The target is the phage gp6-like head-tail connector protein.

Target sequence: MNAIPTDQGMQHLRADDDDRDYVELLLSAAEDSAAQFMNRRFYADPDLLGEAVLDGTAGVDPIVINPSVRAACLLILGSLYSNREDVVVGAGSTELPLGSRSLLTPYRIGMGV

Starting binder: SLSRRERRRLGARAERMRRQLRLLRSAFRQLGIASEFEEFEREQIEIYEEYDDDELEAALLRLWRRFLRRNR

Here is the predicted structure of the unmutated complex.
């Protein structure tokens, strides 16, 4: 389950409602990319974070999503959504947008590991 | 003396508690309630001493949620 509501992703993109399932998929990918960059899992709220810590699924240093992480995820989502037609042509990008890296860097742990 | 299996179980249980406390200390700092962690830590240790594995997670969740509600 994504930490950012799909409706927020839809609003950010001004997406057609027909794209809702696709936006949800891309938002999941954006959140995964942000988590991998930070080397941390993040959760929608403190209750979910505590559940994950206590059941052993939270990883090394989990956090509750904050405005910077949320904004970074929405930027990544925007990049993925804009490039969906280019994926058909075979062009793909695995690099995070520079704005998103700046937002995530202060929360990154285990630099290079 | 305890069997090898029982020693491993108790060791794993202790490591689980220490890992949880480390992660939750960081969470308390993030949430701005770091001053509450010492009391939480003391109570979590008591829960580990009192509860069997079957009841442990539920008891820990009740403790966590109590602290969240108290510091809203």
């Amino acid at each position: 389950m994504n930490a950012i509501p799909t409706d927020q992703g839809m609003q950010h993109l001004r997406a057609d409602d027909d794209d809702r399932d696709y936006v949800e998929l891309l938002l999941s990918a954006a959140e995964d990319s942000a988590a991998q960059f930070m080397n941390r899992r993040f959760y929608a709220d403190p209750d979910l974070l505590g559940e994950a810590v206590l059941d052993g699924t939270a990883g090394v240093d989990p956090i509750v999503i904050n405005p910077s992480v949320r904004a970074a995820c929405l930027l990544i989502l925007g990049s993925l959504y804009s490039n969906r037609e280019d994926v058909v042509v075979g062009a793909g990008s695995t690099e995070l947008p520079l704005g998103s890296r700046s937002l995530l860097t202060p929360y990154r742990i285990g630099m290079g590991v | 003396s305890l069997s090898r299996r029982e020693r491993r179980r108790l060791g794993a249980r202790a490591e689980r508690m220490r890992r949880q406390l480390r992660l939750l200390r960081s969470a308390f700092r993030q949430l701005g309630i770091a001053s509450e962690f010492e009391e939480f830590e003391r109570e979590q240790i008591e829960i580990y001493e009192e509860y069997d594995d079957d009841e442990l997670e539920a008891a820990l969740l009740r403790l966590w949620r109590r602290f969240l509600r108290r510091n809203r």

Every structure and binding effect here is predicted by computation, and none is measured.

## Mutant 1

In the binder, R19 has no lasting target contact, while R65 in helix 3 forms salt bridges with target D47 and E51. What does R19K with R65K do to engagement?

Engagement is probably weaker. K19 makes no lasting contact either, and K65 only grazes the acidic pair. Lysine keeps the charge but has less reach, which may explain the loss, although R19K could contribute.

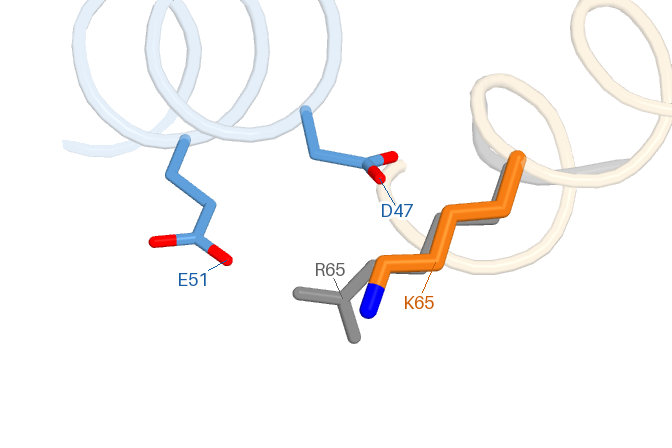
R65K beside target D47 and E51, with the old side chain gray, the new one orange and target residues blue. Throughout, dashed lines are the polar contacts of just the one model drawn; the text follows the consensus of the predictions, so the two can differ.

## Mutant 2

Binder W64 lies against target P46 and G50 and hydrogen-bonds to the P46 backbone. Does W64L gain or lose affinity relative to the parent sequence, the best design so far?

It loses a great deal of predicted affinity, and cannot be reliably placed on the target. Leucine lacks both the indole NH and the broad ring, which likely suits the flat surface at a glycine.

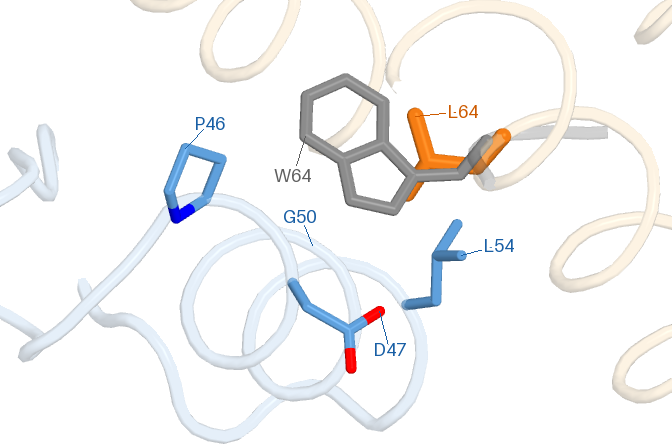
W64L overlaid on the parent pose, with target P46, D47, G50 and L54.

## Mutant 3

L24, in binder helix 1, touches target V53. How does L24M look for binding?

Unremarkable: predicted binding is about the same. Methionine also reaches target G50 and L54, but binder L61 loses L54, so the changes may cancel. The mutation is not kept.

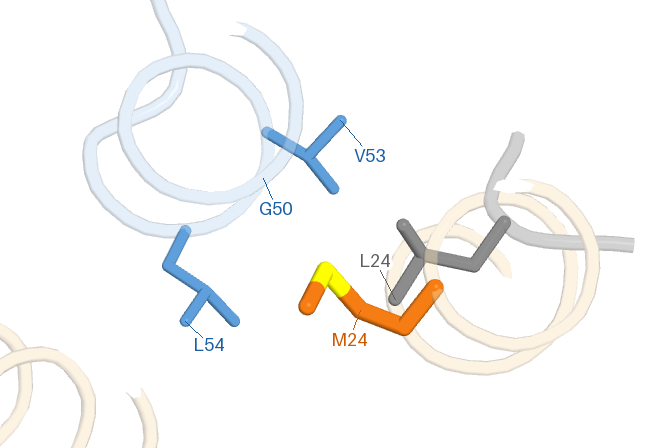
L24M with target G50, V53 and L54.

## Mutant 4

Binder L23 rests against target V53 and the loop residues V60 and P62. What consequence should L23N have for engagement?

Engagement is probably stronger, and L23N enters the parent sequence. Asparagine gives up V60 but keeps V53 and P62, and hydrogen-bonds to the backbone of target G59 and D61. Its amide likely satisfies exposed loop backbone that leucine can only cover.

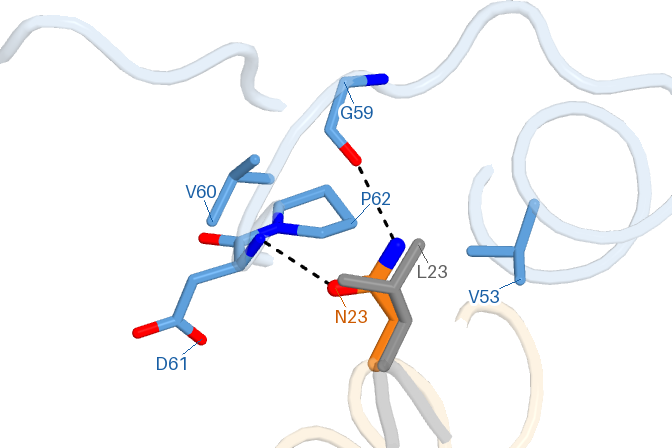
L23N with target V53, G59, V60, D61 and P62.

## Mutant 5

Binder L31, in helix 1, contacts target P46. Does L31F raise or lower affinity?

Predicted affinity falls sharply, and no dependable binding arrangement emerges. The space beside P46 may be too tight for a rigid aromatic ring.

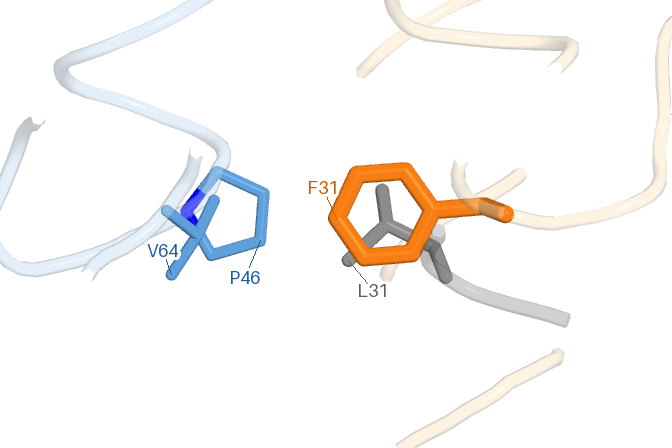
L31F with target P46 and V64.

## Mutant 6

Binder L61, in helix 3, sits against target E51 and L54. What is the outlook for L61M?

Modelled binding hardly changes, so the parent sequence stays. Methionine keeps both partners and adds target G50, while binder R16 loses a hydrogen bond to the L54 backbone. One flexible hydrophobic chain seems to serve about as well as another.

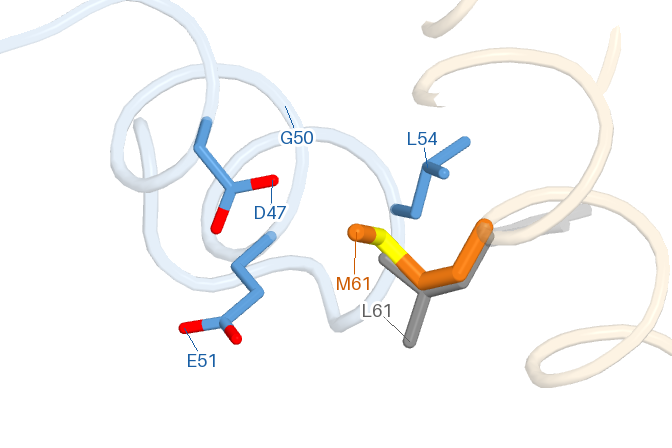
L61M with target D47, G50, E51 and L54.

## Mutant 7

In binder helix 3, L60 touches target L54, and L68 touches P46 and D47. Predict the consequence of L60V with L68Y.

Engagement is probably far weaker, and the mutant's position on the target is uncertain. Tyrosine may crowd P46, or β-branched valine may unsettle the helix; the effects cannot be separated.

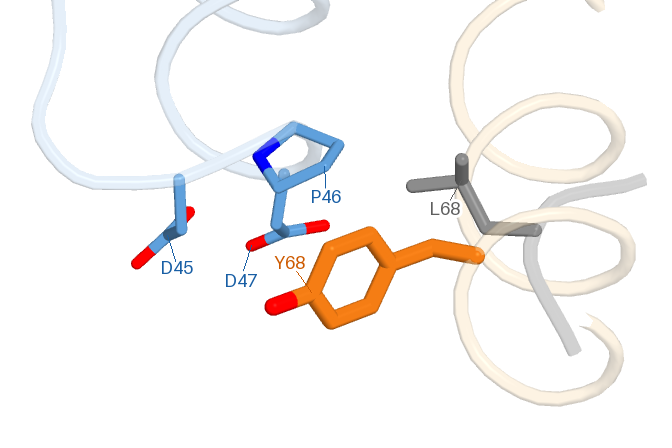
L68Y overlaid on the parent pose, with target D45, P46 and D47.

## Mutant 8

Binder S26 hydrogen-bonds to target D61, A27 brushes L49, and E57 lies against the like-charged D55. Does combining S26A, A27F and E57Q gain or lose affinity?

It loses predicted affinity. A26 cannot make the hydrogen bond, and Q57 contacts target L54 instead of D55. F27 reaches target P46, L49 and V64, but binder Q30 loses I63 and binder L31 loses P46. The missing bond and displaced neighbours may outweigh any relief from charge repulsion.

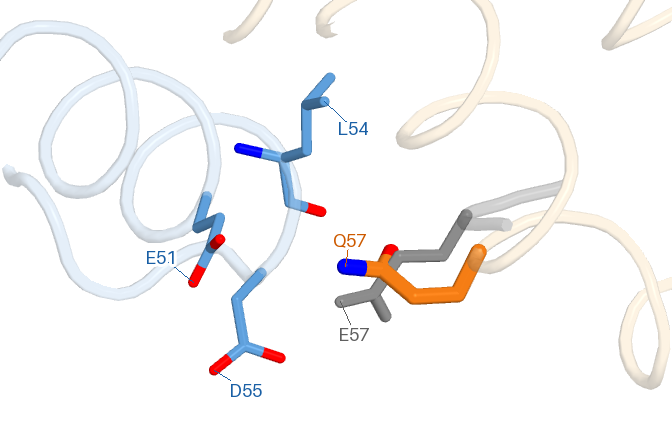
E57Q with target E51, L54 and D55.

## Mutant 9

Binder N23 bonds to the target loop's backbone, E36 has no stable target contact, and L60 touches target L54. How do N23I, E36D and L60N look together?

Poor: predicted binding deteriorates. I23 touches target V53, V60 and P62 but forms no hydrogen bonds. D36 stays out of contact and N60 still meets L54, so losing the amide at 23 is a plausible, though unisolated, cause.

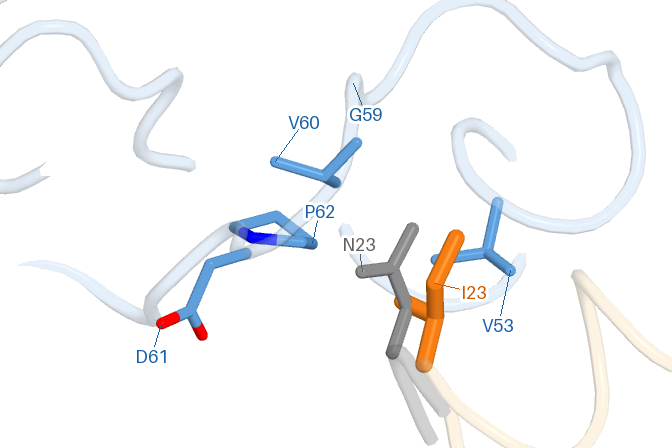
N23I with target V53, G59, V60, D61 and P62.

## Mutant 10

Binder L24 touches target V53, Q30 contacts I63 and bonds to the V64 backbone, and W64 covers P46 and G50. What follows for engagement from L24V, Q30Y and W64N?

It is probably much weaker, with no trustworthy model of the complex. Removing tryptophan could suffice, given W64L, but the other mutations may add to the loss.

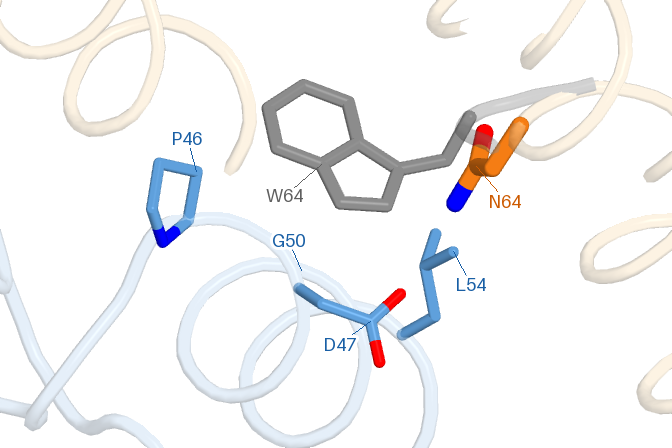
W64N overlaid on the parent pose, with target P46, D47, G50 and L54.

## Mutant 11

Binder E57 sits close to the similarly negative target D55, and L60 touches target L54. Does E57F with L60S gain or lose affinity?

It gains predicted affinity, and both mutations are carried forward. F57 spreads across target E51, L54 and D55, and S60 still touches L54. Replacing a repelled charge with a broad ring plausibly helps, though the serine's share is unknown. The gain comes despite binder R65 losing its E51 salt bridge and binder R16 its bond to L54.

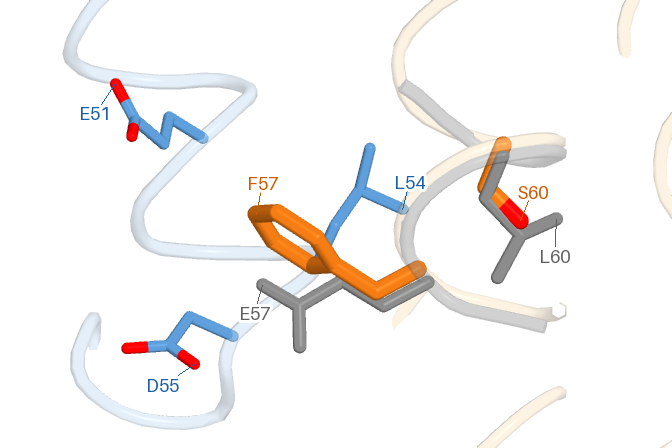
E57F and L60S with target E51, L54 and D55.

## Mutant 12

Binder Q30 lies along target I63 and V64, hydrogen-bonding to the V64 backbone. How does Q30D look for binding?

Very poor: predicted binding drops steeply, and the binder has no well-defined placement. Aspartate is shorter, cannot donate a hydrogen bond and brings charge to a hydrophobic stretch, any of which could be responsible.

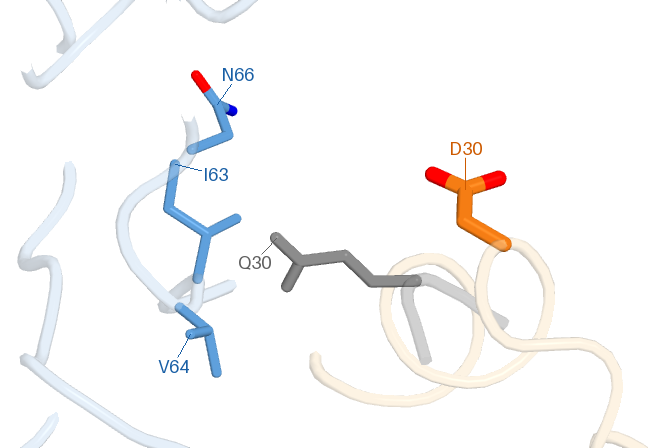
Q30D overlaid on the parent pose, with target I63, V64 and N66.

## Mutant 13

Binder L61 contacts target E51 and L54, while R65 pairs with D47. Predict the effect of L61D with R65N on engagement.

Engagement is probably far weaker, and no convincing complex forms in the model. Together the mutations add a negative charge and remove a positive one opposite an acidic target helix, which likely disfavors association.

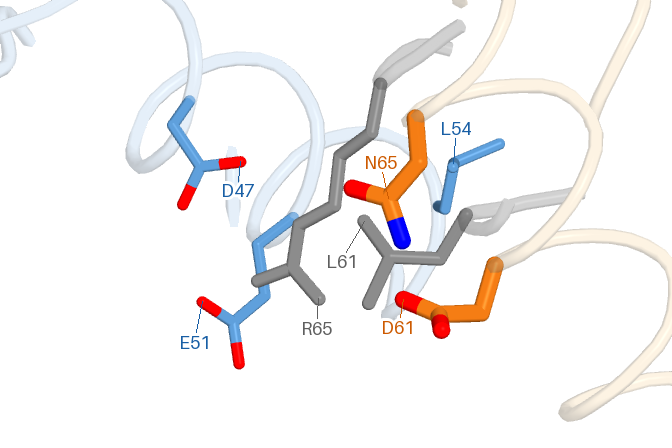
L61D and R65N overlaid on the parent pose, with target D47, E51 and L54.

## Mutant 14

Binder L24 touches target V53, L31 touches P46, and Q44 in helix 2 only skims L54. Is affinity gained or lost with L24F, L31I and Q44M?

Predicted affinity is gained, and all three join the parent sequence. F24 covers target G50, V53 and L54, while I31 and M44 contact much what their predecessors did. Binder Q30 trades packing against target V64 for an added hydrogen bond to the P62 backbone. Methionine at 24 reached the same residues without benefit, so the ring may fit better, but no mutation can take sole credit.

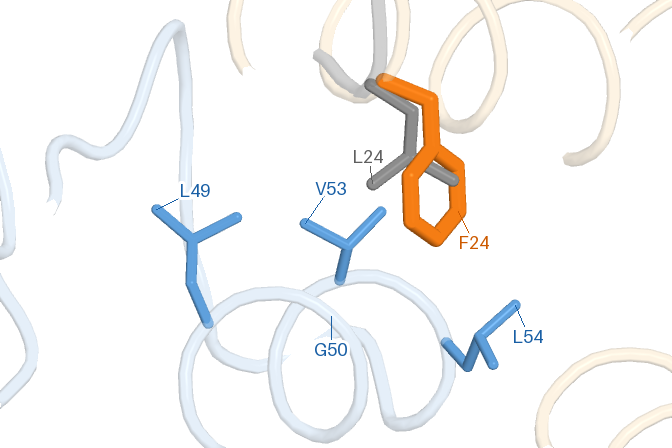
L24F with target L49, G50, V53 and L54.

## Mutant 15

Binder F24 covers target G50, V53 and L54, Q30 bonds to the P62 and V64 backbone, and L61 meets E51 and L54. How do F24V, Q30L and L61I look?

Predicted binding deteriorates greatly. V24 hardly reaches V53, and L30 touches target I63 without hydrogen bonds, while I61 keeps leucine's partners. Binder W64 also slips off target P46. The lost ring and amide are the likeliest causes.

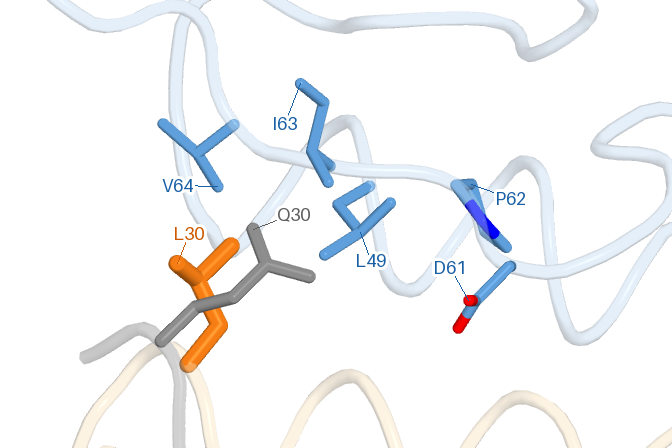
Q30L with target L49, D61, P62, I63 and V64.

## Mutant 16

With binder L61 still against target E51 and L54, what does L61I alone do to engagement?

There is probably no real change, and it is not adopted. Isoleucine keeps both partners, while binder R65 regains its E51 salt bridge and binder F57 loses E51. This suggests that the previous mutant's loss arises mainly at positions 24 and 30.

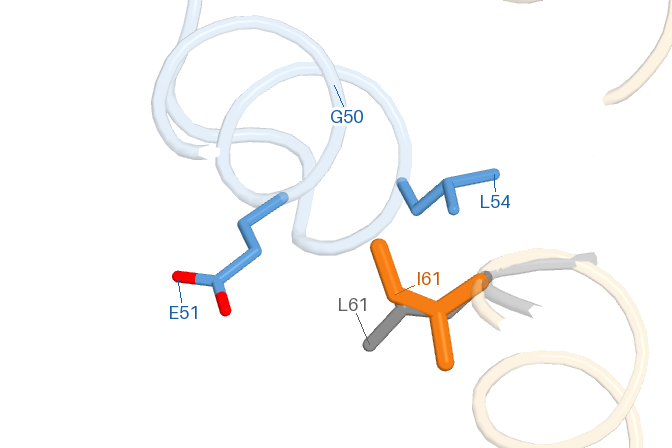
L61I with target G50, E51 and L54.

## Mutant 17

Binder N23 bonds to the backbone of target G59 and D61, F24 spans G50, V53 and L54, and S60 touches L54. Do N23H, F24L and S60A together gain or lose affinity?

They lose predicted affinity. H23 keeps the G59 bond but not the one to D61, which binder S26 also releases. L24 reaches only V53, and A60 retains L54. Poorer loop bonding and a smaller hydrophobic footprint may both contribute.

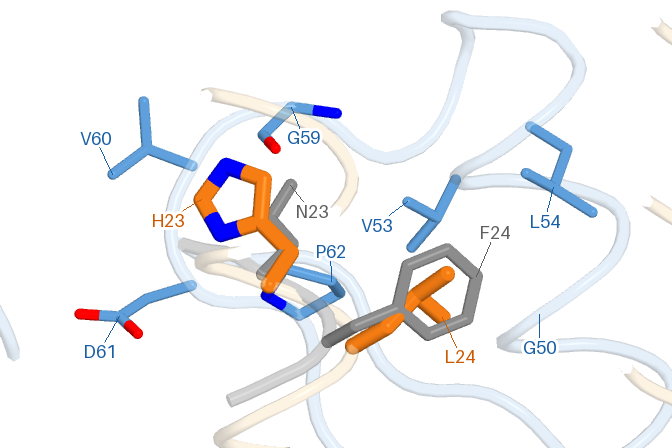
N23H and F24L with target G50, V53, L54, G59, V60, D61 and P62.

## Mutant 18

Binder I31 touches target P46, S60 touches L54, and L61 touches E51 and L54. What is the outlook for I31A, S60A and L61D?

Predicted binding is far poorer, with no credible docking position. Both mutants carrying L61D behave this way, hinting that a carboxylate is unwelcome beside E51 and L54, though shrinking I31 could matter too.

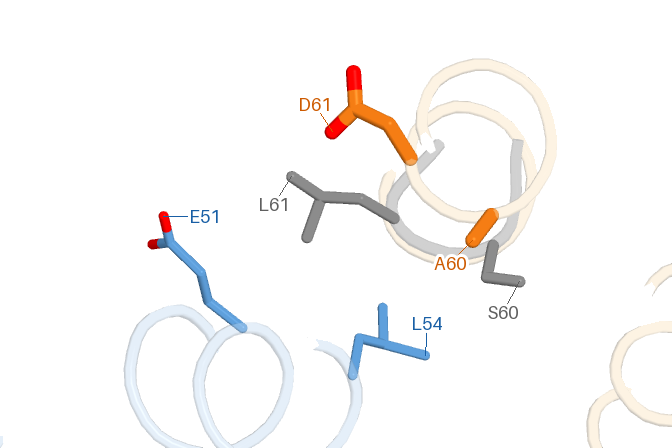
L61D and S60A overlaid on the parent pose, with target E51 and L54.

## Mutant 19

Binder Q30 bonds to the backbone of target P62 and V64, and F57 covers E51, L54 and D55. Predict the consequence of Q30F with F57Y.

Engagement is probably weaker. F30 contacts target I63, N66 and Y107 but cannot make those bonds, and Y57 keeps only L54. Binder S26 also loses its bond to target D61, and binder I31 leaves P46. The new aromatic contacts apparently do not repay these losses.

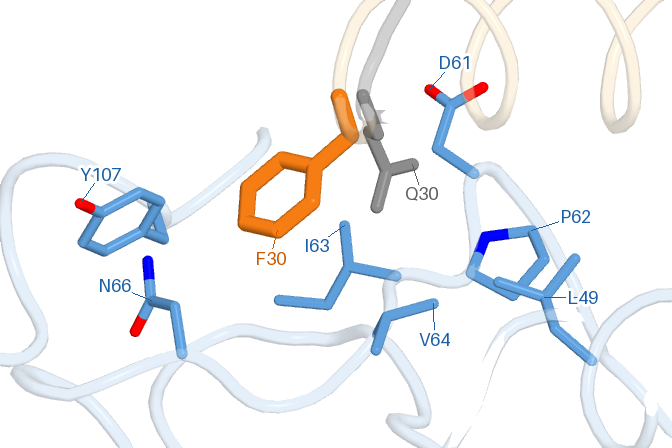
Q30F with target L49, D61, P62, I63, V64, N66 and Y107.

## What this target wants

The best design is mutant 14, which carries L23N, L24F, L31I, Q44M, E57F and L60S and is predicted to bind far better than the starting binder.

Final sequence: SLSRRERRRLGARAERMRRQLRNFRSAFRQIGIASEFEEFEREMIEIYEEYDDDELFAASLRLWRRFLRRNR

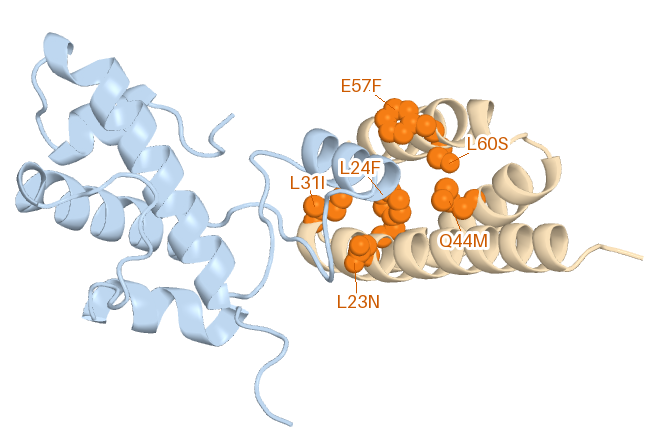
The whole final complex, with the target pale blue, the binder pale orange and side chains that differ from the start as orange spheres.

Along the target loop from G59 to V64, the predictions favor hydrogen-bonding side chains from binder helix 1: asparagine at 23, glutamine at 30 and, less certainly, serine at 26. Binder Q20, never mutated, adds a bond to the target's L54 backbone.

Against the target helix, they favor tryptophan at binder position 64 over P46 and G50, and phenylalanine at 24 and 57 around L54, although both phenylalanines arrive alongside other mutations. Position 31 suits leucine or isoleucine, and 61 accepts leucine, isoleucine or methionine. Serine suffices at 60, while arginine at 65 and leucine at 68 appear worth keeping beside target D47.

The predictions disfavor shrinking W64, placing phenylalanine at 31 and replacing the amides at 23 or 30. They also argue against aspartate at 30 and, less directly, against acidic side chains at 57 and 61, which face the target's E51 and D55.